The starting design was an antibody Fv set against a cupin 2 conserved barrel domain protein from the Terrabacteria group. Structures and binding changes alike were predicted by computation, and none was confirmed by measurement.

Target sequence: MAAQEILGHFELAGEIDRLTPGPGASGRRAETLVKTDRLRVVLVTMLSGAALDEHTAPGPITIHALRGRFLVTVGDAEHALPAGDLIAIDTRVPHAVRALDDGAFLLTIGWGPGVTEEPAAVQS

Starting design: VH: EVQLVESGGGLVQPGGSLRLSCAASGFTLSGTAMHWVRQAPGKGLEWVAYIDTYTGEESYADSVKGRFTISADTSKNTAYLQMNSLRAEDTAVYYCARGTEDDPFLDYFAYWGQGTLVTVSS VL: DIQMTQSPSSLSASVGDRVTITCRASQSVSNFLAWYQQKPGKAPKLLIYSASSLQSGVPSRFSGSRSGTDFTLTISSLQPEDFATYYCQQGQRTPFTFGQGTKVEIK

A model of the two together, with the target as the first chain:
Amino acid sequence: MAAQEILGHFELAGEIDRLTPGPGASGRRAETLVKTDRLRVVLVTMLSGAALDEHTAPGPITIHALRGRFLVTVGDAEHALPAGDLIAIDTRVPHAVRALDDGAFLLTIGWGPGVTEEPAAVQS
Amino acid sequence: EVQLVESGGGLVQPGGSLRLSCAASGFTLSGTAMHWVRQAPGKGLEWVAYIDTYTGEESYADSVKGRFTISADTSKNTAYLQMNSLRAEDTAVYYCARGTEDDPFLDYFAYWGQGTLVTVSS
Amino acid sequence: DIQMTQSPSSLSASVGDRVTITCRASQSVSNFLAWYQQKPGKAPKLLIYSASSLQSGVPSRFSGSRSGTDFTLTISSLQPEDFATYYCQQGQRTPFTFGQGTKVEIK
Repeated sequence: MAAQEILGHFELAGEIDRLTPGPGASGRRAETLVKTDRLRVVLVTMLSGAALDEHTAPGPITIHALRGRFLVTVGDAEHALPAGDLIAIDTRVPHAVRALDDGAFLLTIGWGPGVTEEPAAVQS
Repeated sequence: EVQLVESGGGLVQPGGSLRLSCAASGFTLSGTAMHWVRQAPGKGLEWVAYIDTYTGEESYADSVKGRFTISADTSKNTAYLQMNSLRAEDTAVYYCARGTEDDPFLDYFAYWGQGTLVTVSS
Repeated sequence: DIQMTQSPSSLSASVGDRVTITCRASQSVSNFLAWYQQKPGKAPKLLIYSASSLQSGVPSRFSGSRSGTDFTLTISSLQPEDFATYYCQQGQRTPFTFGQGTKVEIK
């Protein structure tokens, strides 16, 4: 089978508008735009005050603010992330994200040989 | 040791509701994706829904959209499936499932619970 | 939706036979394909993931292969404990569809 050269092409402003959070419990929505065995790209939309609670990812990530302002917590430190800014966080480093405004960010997750998981249980 | 234990199944009338629970142990639910897969008596497997506890992404089979809601409470290490407006065709054993240890992004089901039976009958 | 067409629906074979089960995706699923074994009254058990990777604890007589959108599960020498129903499943995108199953009966 021939390899695909383009995995997807997205007009992100329109995708953000389409993915606008409803009056649901969390005030946020997410949708995977790209998925391969090495790369996952996720669009996340949030209403002001919504959050991703503290998590780790099984690979290094970037969080790229597209609209609105976010507060990214890494360890004990808080990092402001206004629209246009990008923060990169290494594999398995705990982080949390809170929306200061209605907004959206692009979450990119790297994945490949050698990704290390935490030892409490072998997991994703 | 990874374990998944479903509960909350039972007999319910058409139009009724049930809430299934999937209690996880041996791993932290946070940062994983949890799935529900069902099997009608004598039939094949049908994927129902997932939640990604990292991103909050939810997705549903067309047959259950608008009626079922998947959720997770990471503080209780438990996933849930709220089933509303139940129909006779929702009768099935419901399994919760988790992906592989080696490839956490990929939607394969390496760990399964033993299932909980939901019977929708008047 | 991506349809997974699995064949045969059932087969009978003797201990020691080489058994082949096929699964065809209606569109590309890349390598995102898994094979499961299910015995009566039990939850499914993952055998093969990513088209050809053997799950931990699964005997080496099980193997998977891919040619385009065609996928094959092979049991090189059928054992009595391999009596079961086998399912393929694509993990490329939602809904994560399963094939209809293949029942393998031991003569």

Residues are numbered sequentially along each chain, with HC and LC marking the antibody's heavy and light chains. In CDR-H2, HC Y54 sat among target H55, A57, H95, L107 and I109, while HC T55 and E57 lay against target strands. CDR-H3 covered target P58 and W111, and its D107 formed a salt bridge with target K35, which the LC also touched. This design was the first baseline, the best so far against which a variant was judged.

HC G31L+Y54K+E101D replaced a glycine that grazed target H55, the tyrosine that hydrogen-bonded to target H95, and a glutamate that brushed the target's C-terminal tail. The combination likely disfavored complex formation strongly. No reliable pose emerged. A lysine among partly hydrophobic neighbors was a plausible cause, though the edits were not separated.

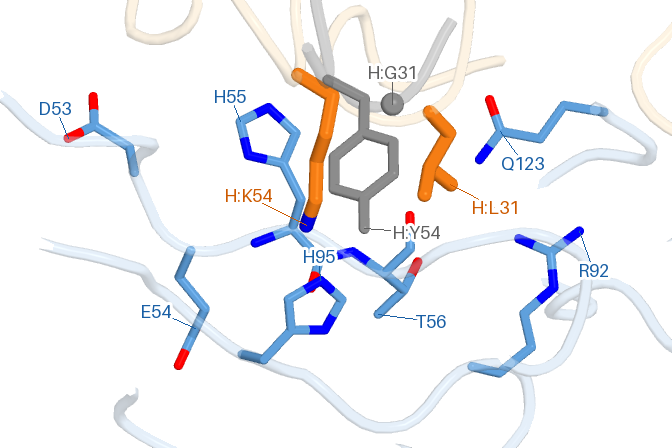
HC Y54K and G31L laid onto the earlier pose near target H55, T56 and H95, with old side chains gray, new ones orange and target residues blue. These views use one predicted model apiece and draw its polar contacts as dashes; some don't hold up in repeat predictions, and the text doesn't count them.

HC Y54Q alone removed the ring that rested against target H55, H95, L107 and I109. Of the baseline and this variant, the better predicted binder was the baseline, by far. The variant could not be placed with confidence. Glutamine can hydrogen-bond, but probably could not replace the ring's broad packing surface.

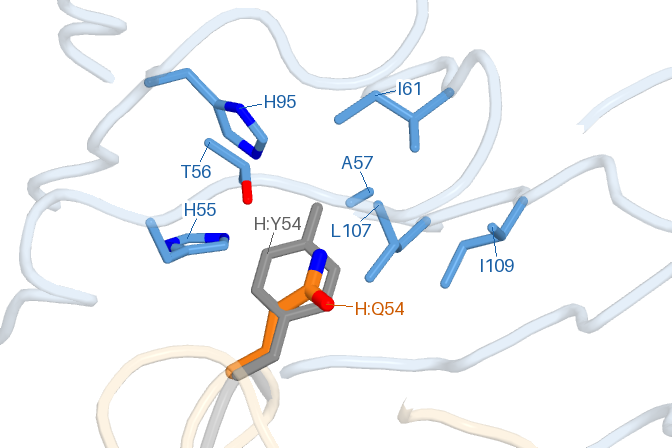
HC Y54Q with target H55, A57, H95, L107 and I109.

HC E101W+D103E+P104E changed CDR-H3, where E101 skimmed the target's tail, D103 hydrogen-bonded to target W111, and P104 lay against target P58 and W111. The variant was expected to bind about as well as the baseline, which was kept. In a shifted pose, HC W101 found no lasting partner, E103 leaned on target P58, and E104 only grazed target W111. The loop's original contacts seemed negotiable.

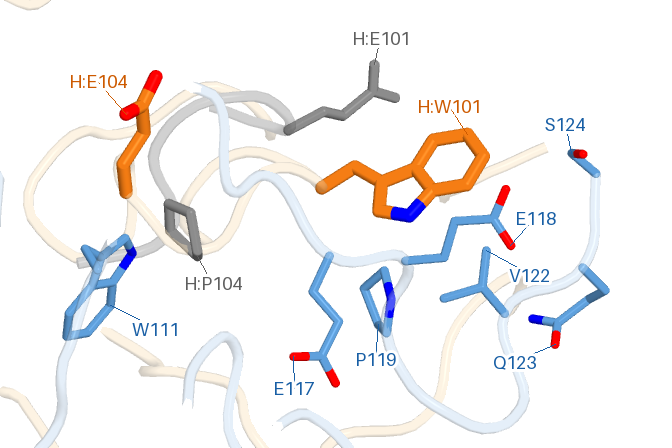
HC E101W and P104E with target W111 and the tail residues V122, Q123 and S124.

HC G56E put a charged side chain on a CDR-H2 glycine that lightly touched target R28 and A30. The edit likely disfavored complex formation. Despite the nearby arginine, no dependable pose formed. The turn may have needed glycine's small size or backbone freedom.

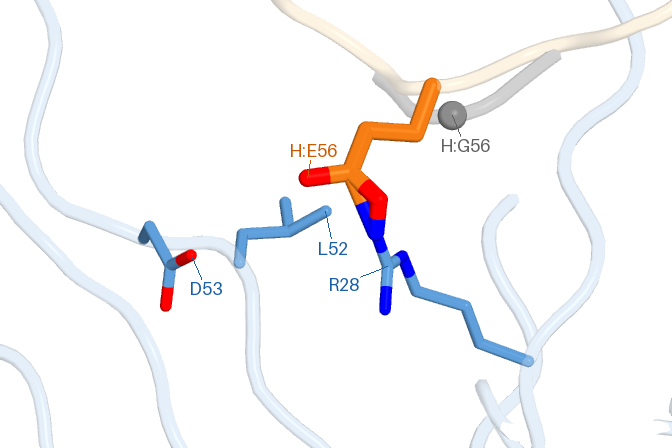
HC G56E with target R28, L52 and D53.

HC T32I+LC G91L altered a CDR-H1 threonine with no stable target contact and a CDR-L3 glycine whose backbone hydrogen-bonded to target K35. The better predicted binder was the variant, which became the baseline. The pose shifted, yet HC I32 stayed off the target and LC L91 kept the same bond. The contacts did not explain the gain, and neither edit could be credited alone.

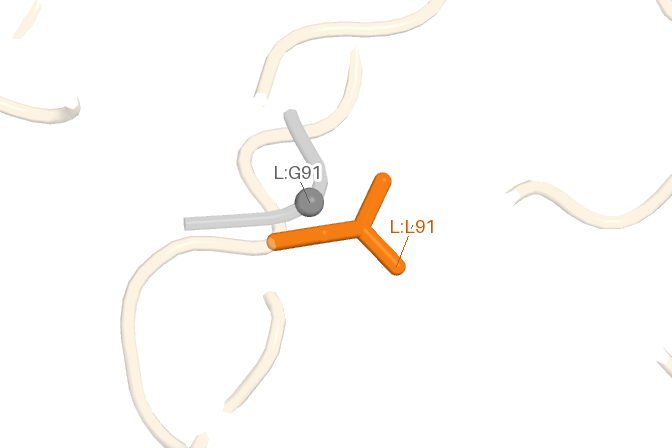
LC G91L, with no target residue close enough to be drawn.

HC E57L+D107N removed two negative charges. E57 had packed along target A30, E31 and T32, hydrogen-bonding to the threonine's side chain and backbone, and D107 had paired with target K35. The variant was expected to bind far less tightly than the baseline. It had no credible pose. Leucine cannot make those side-chain hydrogen bonds and asparagine cannot make a salt bridge, so either loss could have been responsible.

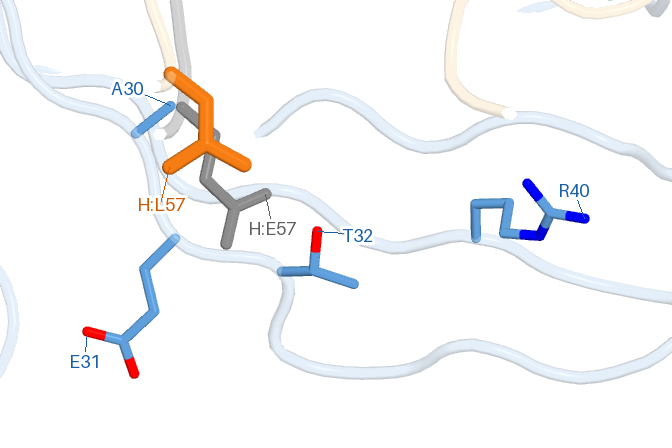
HC E57L with target A30, E31, T32 and R40.

HC S30P+LC Q92N exchanged a serine at the edge of target H55 and a glutamine that hydrogen-bonded to the backbone of target K35. The pair likely disfavored complex formation. HC P30 still brushed the histidine, but LC N92 lost the bond, perhaps because asparagine is one carbon shorter. The proline may also have contributed.

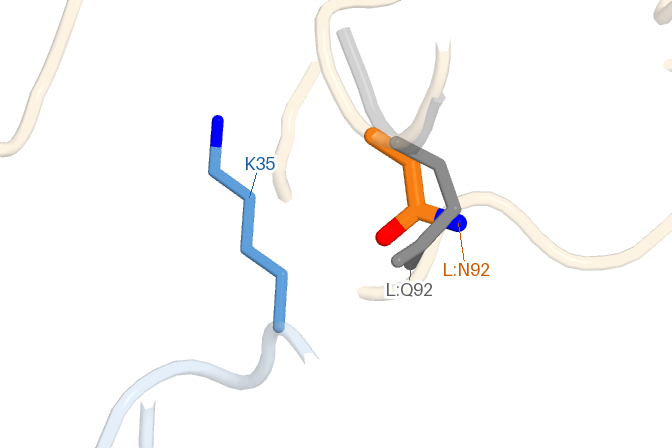
LC Q92N with target K35.

HC T55I+LC F32Y enlarged a threonine resting on target V42 and a CDR-L1 phenylalanine resting on target K35 and T36. In the predictions, the baseline was much the better binder. HC I55 also reached target A30, and HC Y54 gained contacts as the pose moved. However, LC Y32 kept only target T36, and LC L91 and Q92 lost their bonds to target K35. Better packing on one side apparently could not repay the loosened hold on that lysine.

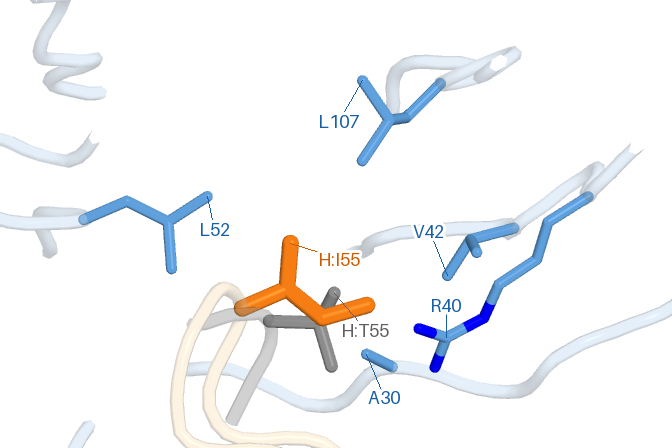
HC T55I with target A30, R40, V42, L52 and L107.

HC L29D introduced a charge at a CDR-H1 position with no steady contact to the target. The variant was expected to bind more tightly than the baseline and took its place. The aspartate made no steady contact either, but HC Y54 regained packing against target H95. The benefit was probably indirect, perhaps through the way CDR-H1 settled beside CDR-H2.

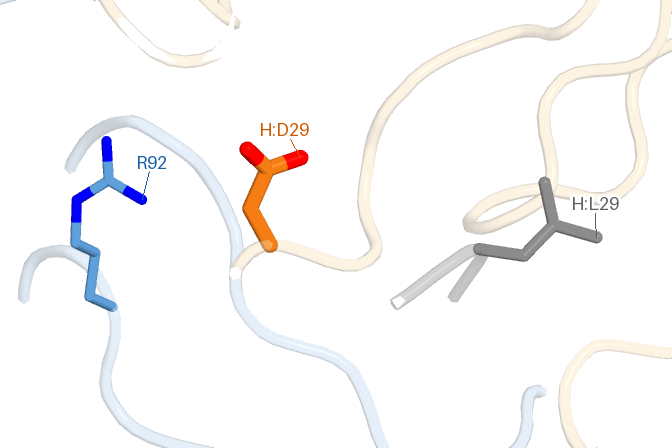
HC L29D near target R92, with the old binder laid onto the new pose.

HC A33G+E101Y+P104E replaced an alanine and a glutamate, neither holding the target in this baseline, and a proline lying against target P58. The set likely favored complex formation and was carried forward. HC Y101 now packed on target P58 and made a backbone hydrogen bond with target R92. HC G33 and E104 had no stable partners, and HC F105 let go of target R40, I109 and W111. The tyrosine's foothold was a plausible source of the gain, although it was never tested alone.

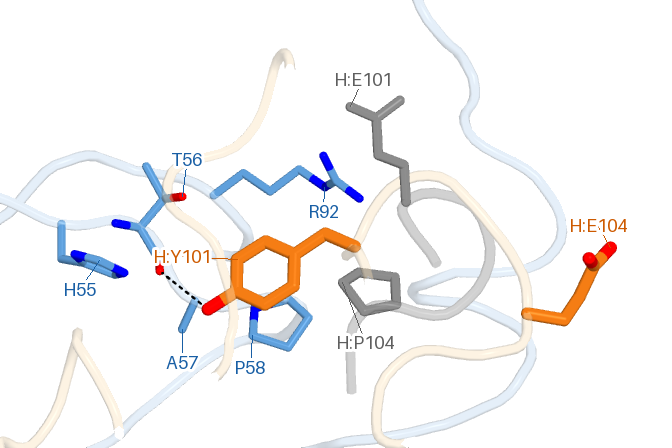
HC E101Y and P104E with target H55, T56, A57, P58 and R92.

HC F109I+LC Q92N changed a CDR-H3 phenylalanine that did not engage the target and the glutamine bonded to the backbone of target K35. Of the two designs, the baseline was the better predicted binder. LC N92 again fell short of a bond, and HC Y101 lost its link to target R92, suggesting that HC F109 had helped position the loop. Both Q92N variants fared poorly, though each carried another edit.

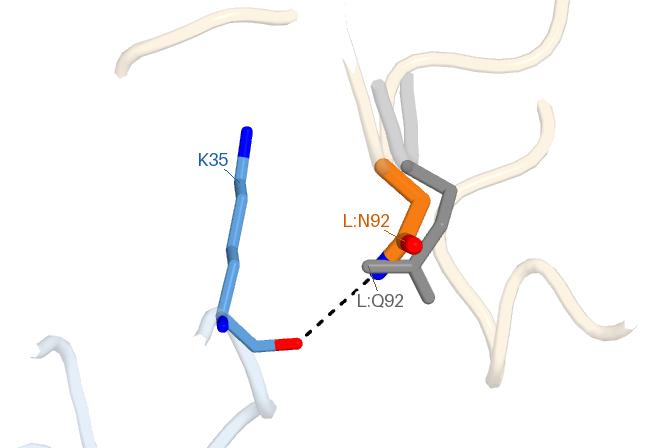
LC Q92N beside target K35.

HC Y54L+G56Y+LC F32Q replaced the tyrosine against target H55, H95 and L107, the glycine near target R28 and A30, and the phenylalanine on target K35 and T36. The variant was expected to bind less tightly than the baseline. In its altered pose, HC Y56 packed on target R28 and L52, LC Q32 hydrogen-bonded to target K35 and D37, and further bonds formed with target D37 and E5. But HC L54 reached only target H55 and A57. The new contacts apparently did not make up for losing target H95 and L107.

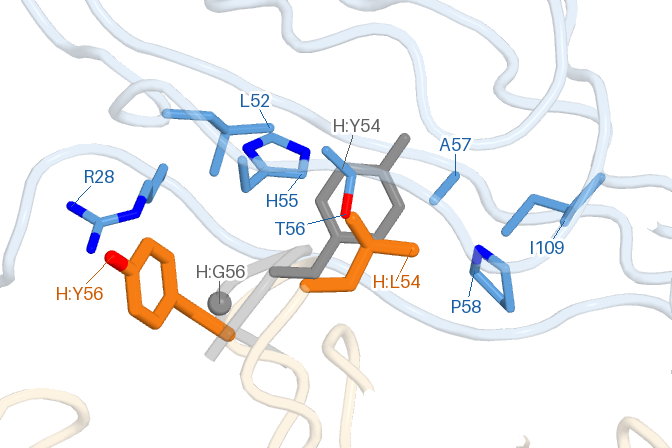
HC Y54L and G56Y with target R28, L52, H55, A57 and I109.

HC Y54L+Y101F+LC F32D changed the aromatic residues lying against target H95, P58 and K35, respectively. These edits likely disfavored complex formation by a wide margin. The pose moved, and HC F101 kept the bond to target R92 while packing more broadly. HC L54 again missed target H95, LC D32 had no steady contact, and LC Q92 released target K35. Weakening both of those patches probably outweighed the extra packing.

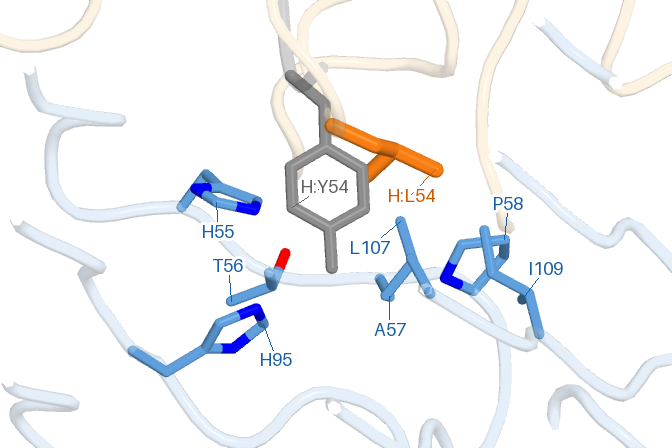
HC Y54L with target H55, A57, H95, L107 and I109.

HC S30Q+T53R+LC L91Y enlarged a serine packed on target H55, a threonine just touching it, and the leucine whose backbone bonded to target K35. The better predicted binder was the baseline. HC Q30 and R53 made only glancing contacts, while LC Y91 kept the backbone bond. HC F105 returned to target R40 and I109, but HC Y101 lost target P58 and R92, an exchange that may have accounted for the decline.

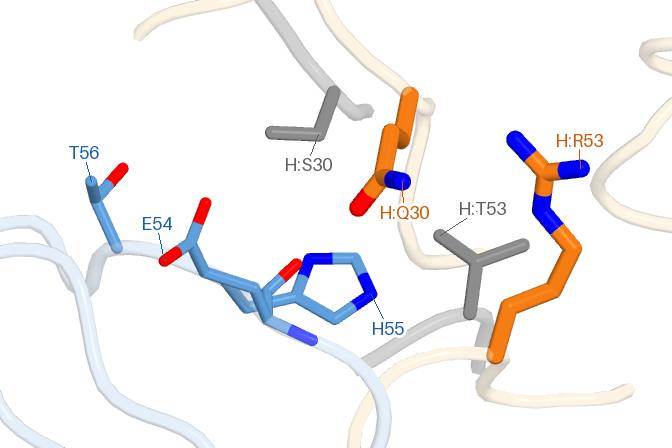
HC S30Q and T53R with target E54, H55 and T56.

HC E57W+D107E+LC F32N altered the glutamate bonded to target T32, the aspartate now bridging target K35 and R40, and the phenylalanine on target K35 and T36. The variant was expected to bind far less tightly than the baseline. No trustworthy pose was found. Tryptophan probably could not reproduce the glutamate's bonds, and D107E kept its charge but changed its reach. The individual effects remained unresolved.

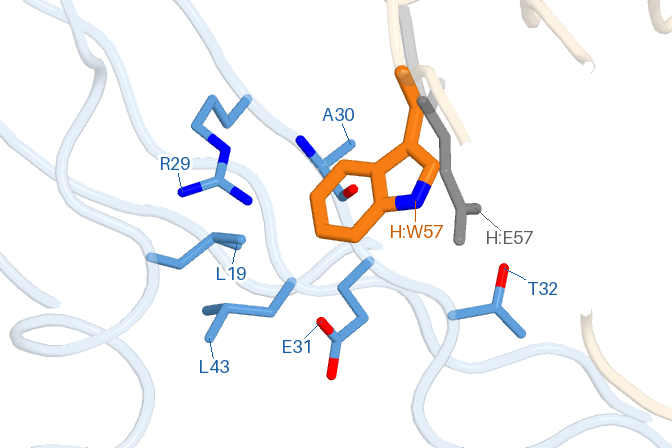
HC E57W laid onto the earlier pose, with target R29, A30, E31 and T32.

The best design overall carried HC L29D+T32I+A33G+E101Y+P104E and LC G91L. It had a confidently modelled interface and was predicted to bind far better than the start.

Final design: VH: EVQLVESGGGLVQPGGSLRLSCAASGFTDSGIGMHWVRQAPGKGLEWVAYIDTYTGEESYADSVKGRFTISADTSKNTAYLQMNSLRAEDTAVYYCARGTYDDEFLDYFAYWGQGTLVTVSS VL: DIQMTQSPSSLSASVGDRVTITCRASQSVSNFLAWYQQKPGKAPKLLIYSASSLQSGVPSRFSGSRSGTDFTLTISSLQPEDFATYYCQQLQRTPFTFGQGTKVEIK

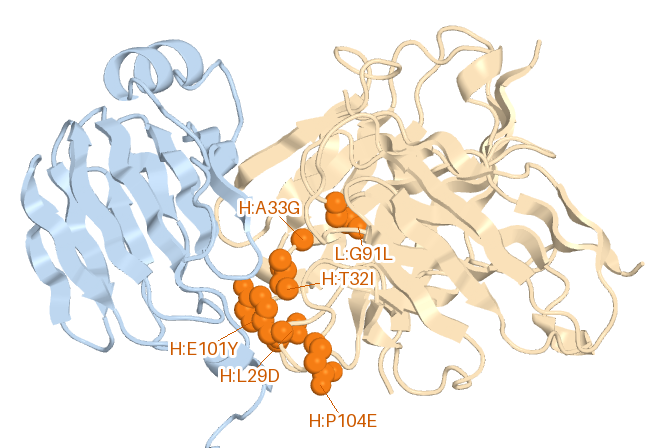
The whole final complex, with the target pale blue, the binder pale orange and side chains that differ from the start as orange spheres.

Against this target, the predictions favored a tyrosine at HC 54 to pack among target H55, H95 and L107 and hydrogen-bond to H95. Beside it they favored threonine at HC 55 on target V42, glycine at HC 56, and glutamate at HC 57 bonded to target T32. Target K35 was best held from several sides, by aspartate at HC 107, which also paired with target R40, by phenylalanine at LC 32, by the backbone of LC 91, and by glutamine at LC 92. An aromatic residue at HC 101 suited target P58 and R92, and aspartate at HC 29 helped without steady contact. The changes to avoid were removing the ring at HC 54, replacing the acids at HC 57 and 107, and loosening the hold on target K35, even in return for new contacts elsewhere. Most of these preferences came from combined edits and are less certain than those for HC 29, 54 and 56, which were tested singly.